# Nanobody design against a Furfurilactobacillus cyclophilin-like fold protein

Target sequence: MLIMLSDTLTGSANQQSSNSNIVVQIGRQRFKATLNDSVAARNLQRKLPMSVKFCNSPGFEEKIADLKQPLRISGMTAGGNPDVGSIAYWSPDQRLVFYWGNVGYYQGIHIIGHFDGNKFRKTVQHLGPKQTVTIRATK

Starting nanobody (the binder), numbered sequentially: DVQLVESGGGLVQPGGSLRLSCAASESISKIVMMAWYRQGPGEQRELVAVIFIDGSIKYADSVKGRFTISRDNAKNMVYLLMSNLRPEDTAVYYCNRRFRPPWGQGTQVTVSS

Co-folded model of the target and the binder:
Amino acid sequence: MLIMLSDTLTGSANQQSSNSNIVVQIGRQRFKATLNDSVAARNLQRKLPMSVKFCNSPGFEEKIADLKQPLRISGMTAGGNPDVGSIAYWSPDQRLVFYWGNVGYYQGIHIIGHFDGNKFRKTVQHLGPKQTVTIRATK
Amino acid sequence: DVQLVESGGGLVQPGGSLRLSCAASESISKIVMMAWYRQGPGEQRELVAVIFIDGSIKYADSVKGRFTISRDNAKNMVYLLMSNLRPEDTAVYYCNRRFRPPWGQGTQVTVSS
């Protein structure tokens, strides 16, 4: 079935550009992650590179960072059930969220990506208050 | 921003009960998450209880079975009913959305004989 191969370059490029690889840099460490093809993930990708400050979220196994501008969430589900390594947008407070544990389903969670592998976890869990994280696209 | 004002704290003996109130300056009916936090002397703030817009609730393990969070959207109020209070529950209690400055003044709960 070579229908996609007979398509214009735009068809194949659109599917490949639906997910994008990013690097999350925390201090001297770099962690690969993948954004999904959601409207919020695409909206975030268009704002890269960015630097954001993460802080603790007591009572939840997550780290949170305020975004300067909201992400678009049109057409996304009302909530999500992130797993260890999910990257999400918390729409009620316009926050980027890294999950280092399981928190369950909640309305307002919009999953936009995931860390690759598991090497991120201890570093994310121990992010200090006001620590700056740099996020950039990869080639 | 929603302003949140805590009240209902006081001095109570171990085993006693208190009901804390959180008055919001505007409608809470669209606020996805309301929470109670507490901070003891020299300690960091910790989550006590959360109530979500869909009615789901989370409690810290240390208060589970003793505390009940509720919300009254018509009155723009969030409550924390505390029962079987212990000395370790002594803290300033804060109402907040999701660990989001600015914080209110809080309401002091002191559990002591």

All structures and outcomes here are computed predictions, not laboratory measurements.

## Arg98→Phe

Arg98→Phe was predicted to give a much worse binder than the starting design. In CDR3, Arg98 had formed a salt bridge with target Glu62, packed against Trp90 and made a backbone hydrogen bond to Arg95. The variant could not be placed reliably, possibly because phenylalanine has no charge to pair with the glutamate.

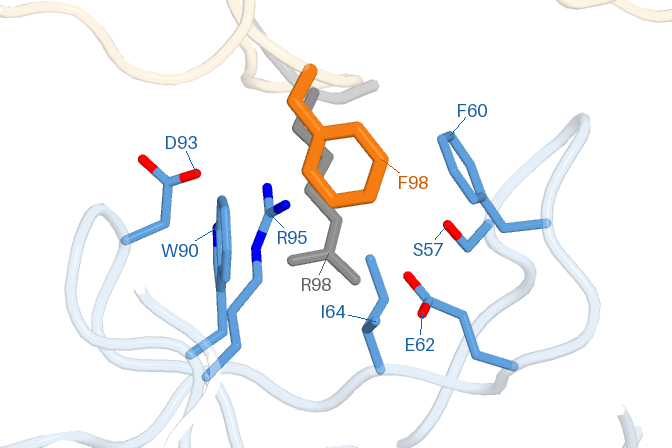
Arg98→Phe near target Glu62, Trp90 and Arg95, with the old side chain gray, the new one orange and target residues blue. Dashes in these pictures mark polar contacts in a single prediction; the text counts only contacts that most of the models share.

## Val32→Phe

In predicted binding, the Val32→Phe variant was impaired. This CDR1 valine had rested against target Trp90 and Pro92. With phenylalanine, no dependable binding mode emerged, so the ring may be too bulky here.

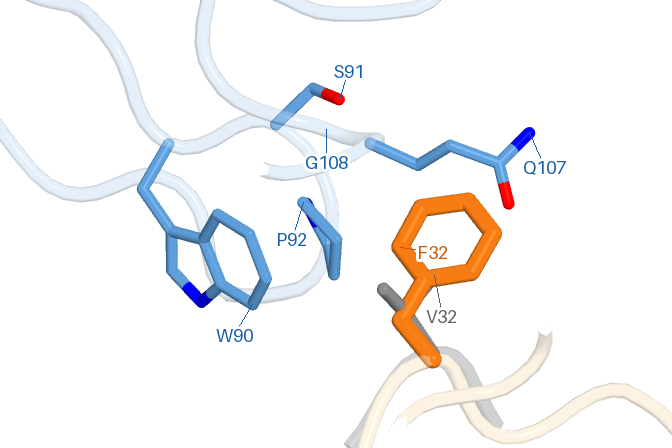
Val32→Phe near target Trp90 and Pro92.

## Arg97→Thr

Our model suggested that Arg97→Thr hindered recognition of the target. The CDR3 arginine had formed a salt bridge with target Asp93, which short, neutral threonine cannot replace. The variant's position on the target was uncertain.

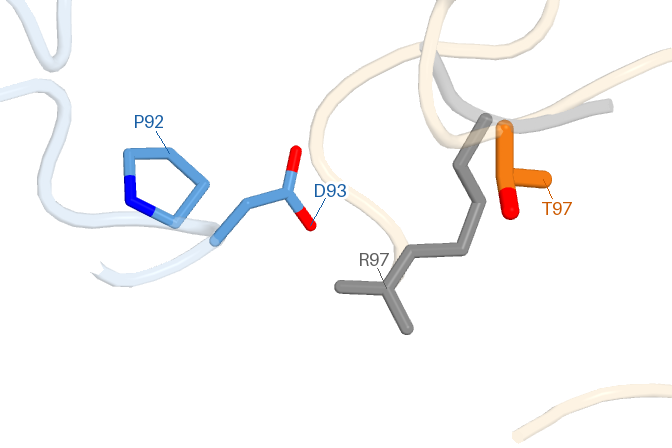
Arg97→Thr near target Pro92 and Asp93.

## Arg98→Pro

The Arg98→Pro variant showed much poorer predicted binding, with no reliable placement. Proline lacks the charge that paired with target Glu62. It also constrains the backbone and has no amide hydrogen, which may have disturbed the hydrogen bond to target Arg95.

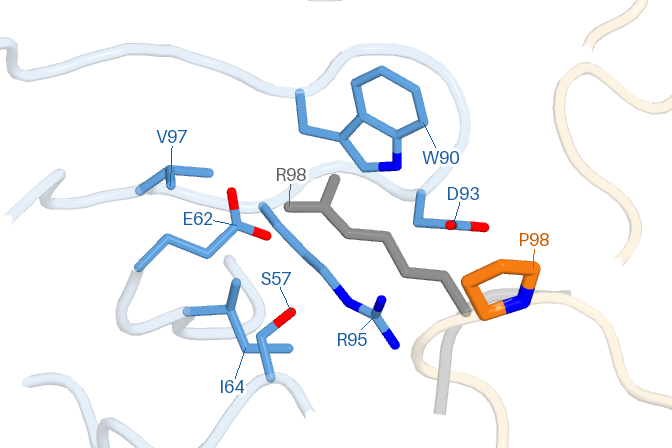
Arg98→Pro near target Glu62, Trp90 and Arg95.

## Arg98→Lys

Arg98→Lys was predicted to give a much better binder and became the best design so far. Lysine kept arginine's contacts with target Glu62, Trp90 and Arg95, so these do not explain the gain. Its slimmer cationic tip may simply fit better.

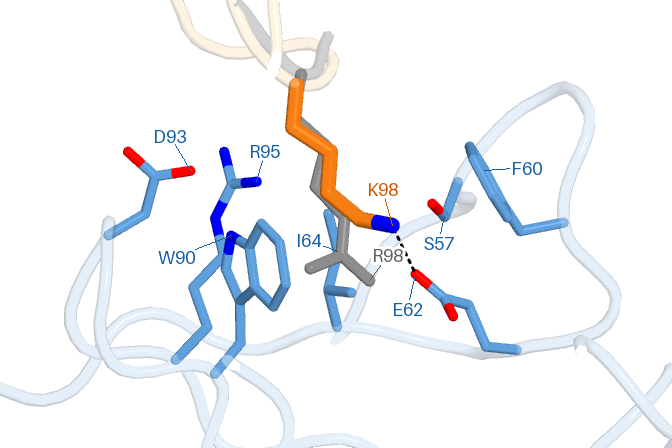
Arg98→Lys near target Glu62, Trp90 and Arg95.

## Phe99→Lys

Binding-wise, the Phe99→Lys variant was predicted to be severely impaired relative to the Lys98 design. Phe99, in CDR3, had packed on target Pro58 and made a backbone hydrogen bond to Arg95. Lys99 instead met target Phe60 and Trp90 and paired with Glu62.

The nanobody shifted, gaining contacts that included a salt bridge from its Lys98 to target Asp93. However, its Met33 left target Phe60 and Trp90, and its Lys58 lost a hydrogen bond to target Gly59. The added charge may have pulled the loop out of a better arrangement.

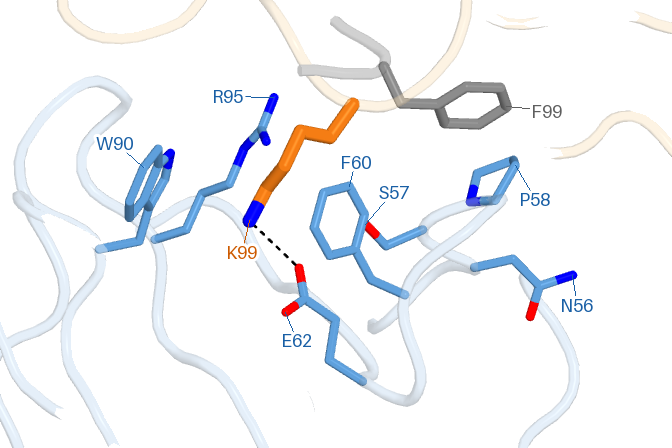
Phe99→Lys near target Pro58, Phe60, Glu62 and Trp90.

## Arg100→Ser

Our model suggested that Arg100→Ser greatly hindered recognition. This CDR3 arginine had packed against target Asp93 and formed a salt bridge with it. Serine offers neither the reach nor the charge, which may be why no convincing complex was found.

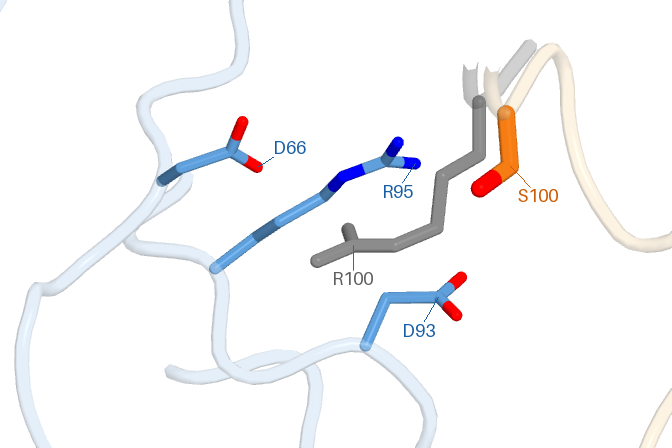
Arg100→Ser near target Asp93 and Arg95.

## Phe99→His

The Phe99→His variant showed poorer predicted binding. Histidine preserved the packing on target Pro58 and the backbone hydrogen bond to Arg95. Its smaller, more polar ring may be a weaker partner for proline.

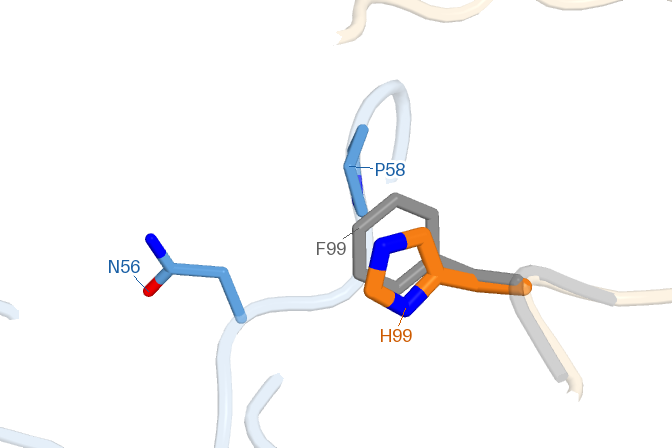
Phe99→His near target Asn56 and Pro58.

## Phe52→Asp/Phe99→Tyr

Phe52→Asp/Phe99→Tyr was predicted to give a much worse binder. In CDR2, Phe52 had packed against target Tyr106, which Asp52 only grazed. Tyr99 retained the contacts with target Pro58 and Arg95. Trading a hydrophobic contact for a carboxylate is a plausible cause, but neither mutation was tested alone.

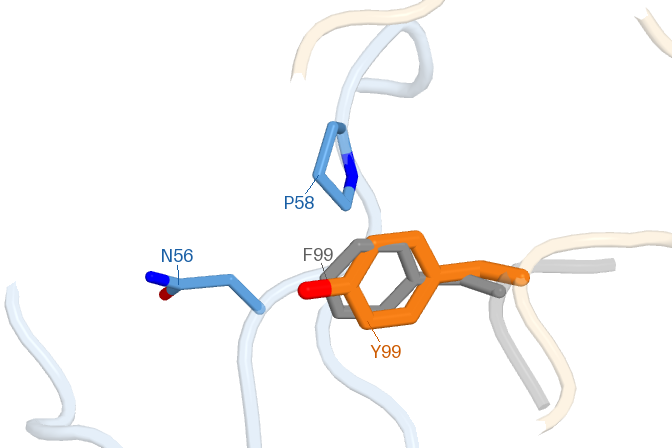
Phe99→Tyr near target Asn56 and Pro58.

## Ile53→Tyr

In predicted binding, the Ile53→Tyr variant was impaired. Both side chains at this CDR2 position only brushed target Gln107, so the contacts leave the decline unexplained.

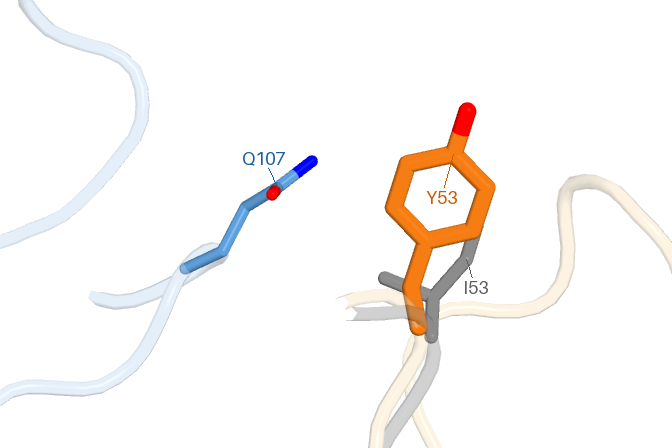
Ile53→Tyr near target Gln107.

## Lys98→Thr

Our model suggested that Lys98→Thr strongly hindered recognition. Threonine kept the backbone hydrogen bond to target Arg95, and it packed against and hydrogen-bonded to Asp93. The salt bridge to target Glu62 disappeared, however, and both this residue and binder Met33 lost their packing on target Trp90. The new contacts apparently could not compensate.

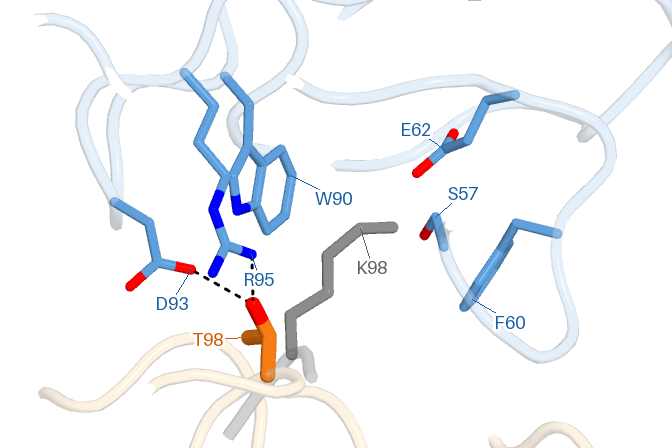
Lys98→Thr near target Glu62, Trp90, Asp93 and Arg95.

## Lys58→Thr

The Lys58→Thr variant showed much poorer predicted binding and could not be positioned with confidence. The CDR2 lysine had hydrogen-bonded to the backbone of target Gly59 while lying against Phe60. Threonine is probably too short to do both.

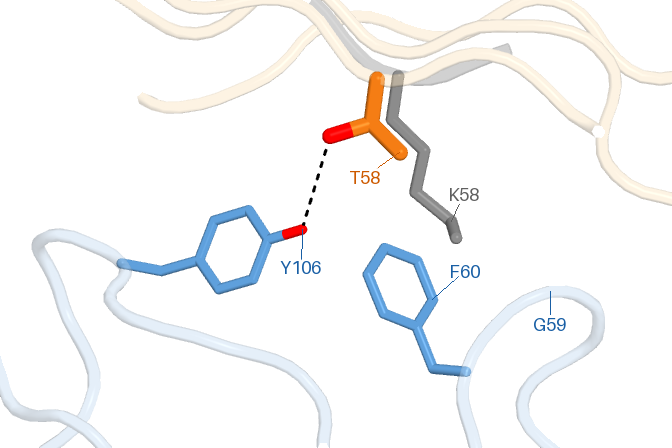
Lys58→Thr near target Gly59 and Phe60.

## Phe52→Leu

Phe52→Leu was predicted to give a better binder and joined Lys98 in the best design so far. Leucine still packed on target Tyr106, and binder Met33 now reached that ring too. A smaller hydrophobic side chain may have let the two residues share it.

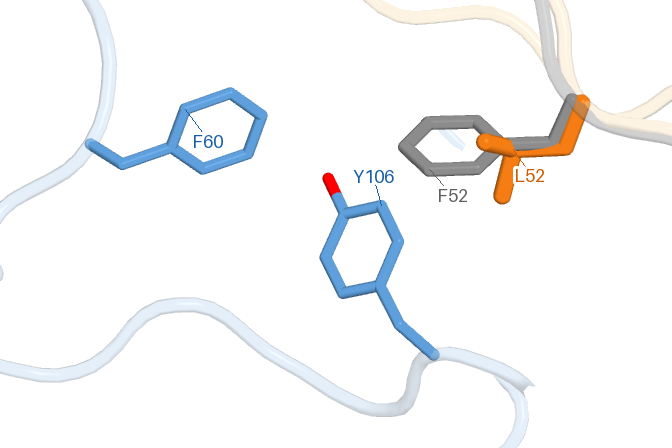
Phe52→Leu near target Phe60 and Tyr106.

## Leu52→Val/Ser56→Thr

Binding-wise, the Leu52→Val/Ser56→Thr variant was predicted to be improved, and both CDR2 mutations were carried forward. Valine maintained the packing on target Tyr106. Thr56 lightly touched the same tyrosine, whereas Ser56 had made no consistent target contact. The pair may fit more snugly around the ring, though their contributions could not be separated.

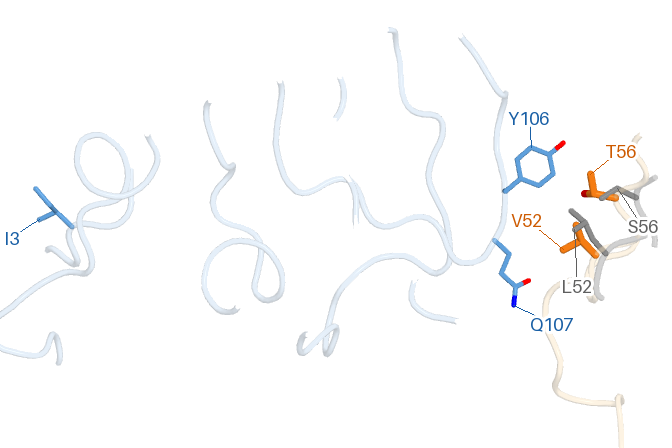
Leu52→Val/Ser56→Thr near target Tyr106 and Gln107.

## Asp54→Ser/Arg97→Val

Our model suggested that Asp54→Ser/Arg97→Val greatly hindered recognition compared with the best design so far. Asp54, in CDR2, had skimmed target Tyr105 and Gln107, and serine skimmed only the latter. Val97 gave up the salt bridge to target Asp93 and scarcely reached it.

The nanobody moved, bringing its Tyr37 onto target Pro58. Its Lys58 switched its hydrogen bond from the backbone of target Gly59 to that of Tyr105, while its Val32 and Val50 left target Gln107 and Phe60, respectively. The lost charge pair probably contributed, as with Arg97→Thr, but Ser54 may have mattered too.

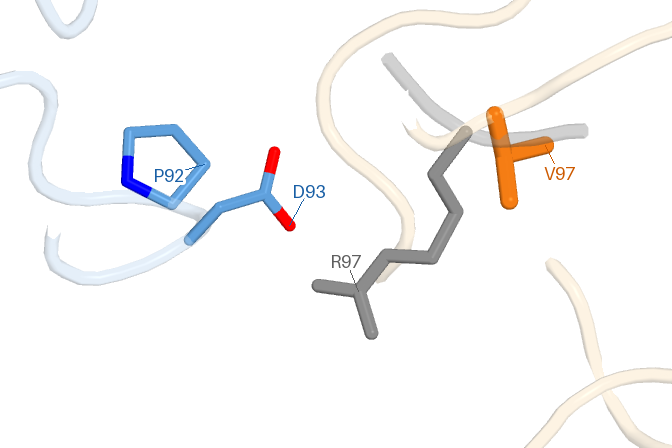
Arg97→Val near target Pro92 and Asp93.

## Asp54→Phe

The Asp54→Phe variant showed poorer predicted binding. The ring made only glancing contact with target Gln107, and aspartate's light touch on Tyr105 was gone. Binder Val32 also stopped packing on target Gln107, so the added bulk may have disturbed the neighboring loop.

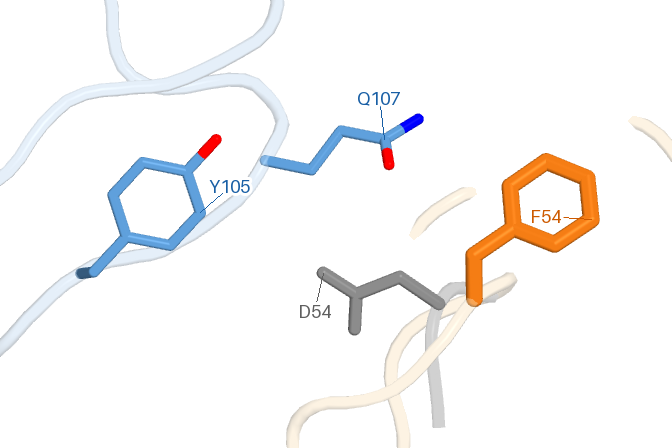
Asp54→Phe near target Tyr105 and Gln107.

## Lys58→Arg

Lys58→Arg was predicted to be a roughly neutral change and was not kept. Arginine preserved the contacts with target Gly59 and Phe60 and added a hydrogen bond to Tyr106, while binder Arg100 gained packing on target Asp93. The additions brought no clear benefit, suggesting that either long, basic side chain serves here.

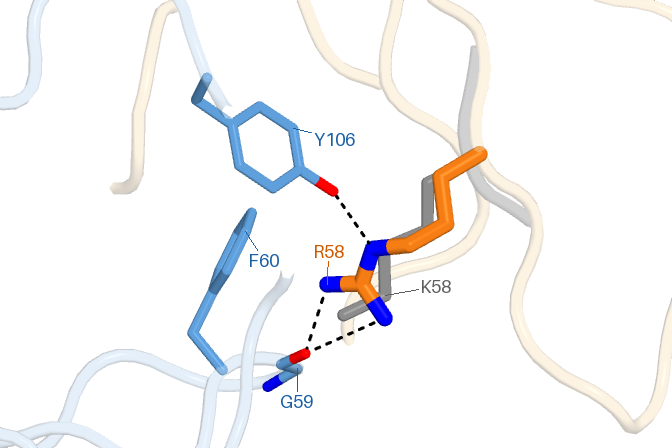
Lys58→Arg near target Gly59, Phe60 and Tyr106.

## Lys98→Trp

In predicted binding, the Lys98→Trp variant was severely impaired. Lysine had by now been packing on target Phe60 as well as Trp90. Tryptophan kept these contacts and the backbone hydrogen bond to target Arg95, added packing on Glu62, Ile64 and Arg95, and hydrogen-bonded to Ser57. But the Glu62 salt bridge was lost, and binder Val32 left target Gln107. Broader packing seemed no substitute for the charge.

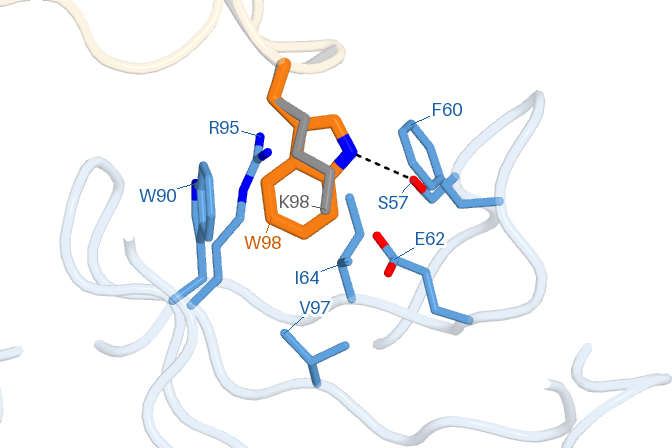
Lys98→Trp near target Ser57, Phe60, Glu62, Ile64, Trp90 and Arg95.

## Final design and what the target wants

The best design overall carried Phe52→Val/Ser56→Thr/Arg98→Lys. It was predicted to bind far better than the starting nanobody, with a confidently modelled interface.

Final sequence: DVQLVESGGGLVQPGGSLRLSCAASESISKIVMMAWYRQGPGEQRELVAVIVIDGTIKYADSVKGRFTISRDNAKNMVYLLMSNLRPEDTAVYYCNRKFRPPWGQGTQVTVSS

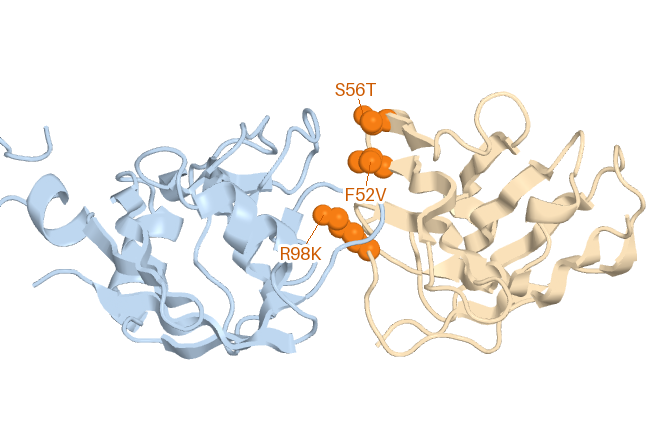
The final complex, with the target pale blue, the binder pale orange and side chains that differ from the start as orange spheres.

The predictions favor a positively charged CDR3. At binder position 98, lysine suited the site best, pairing with Glu62 on a target strand while lying against Phe60 and Trp90. Arginines at binder positions 97 and 100 both paired with target Asp93. Between them, binder position 99 favored phenylalanine against target Pro58, and the backbones of residues 98 and 99 hydrogen-bonded to target Arg95.

Elsewhere, the predictions favor modest hydrophobic side chains. Binder Val32 met target Pro92 and Gln107, Met33 met target Phe60, Trp90 and Tyr106, and framework Leu47 and CDR2 Val50 helped cover target Phe60. Against target Tyr106, binder position 52 did better with leucine, or with valine alongside Thr56, than with phenylalanine. Binder position 58 favored lysine or arginine, long enough to reach the backbone of target Gly59.

The models argue against removing the charge at binder positions 97, 98 or 100, shortening residue 58, putting lysine or histidine at 99, or adding aromatic bulk at 32, 53 or 54.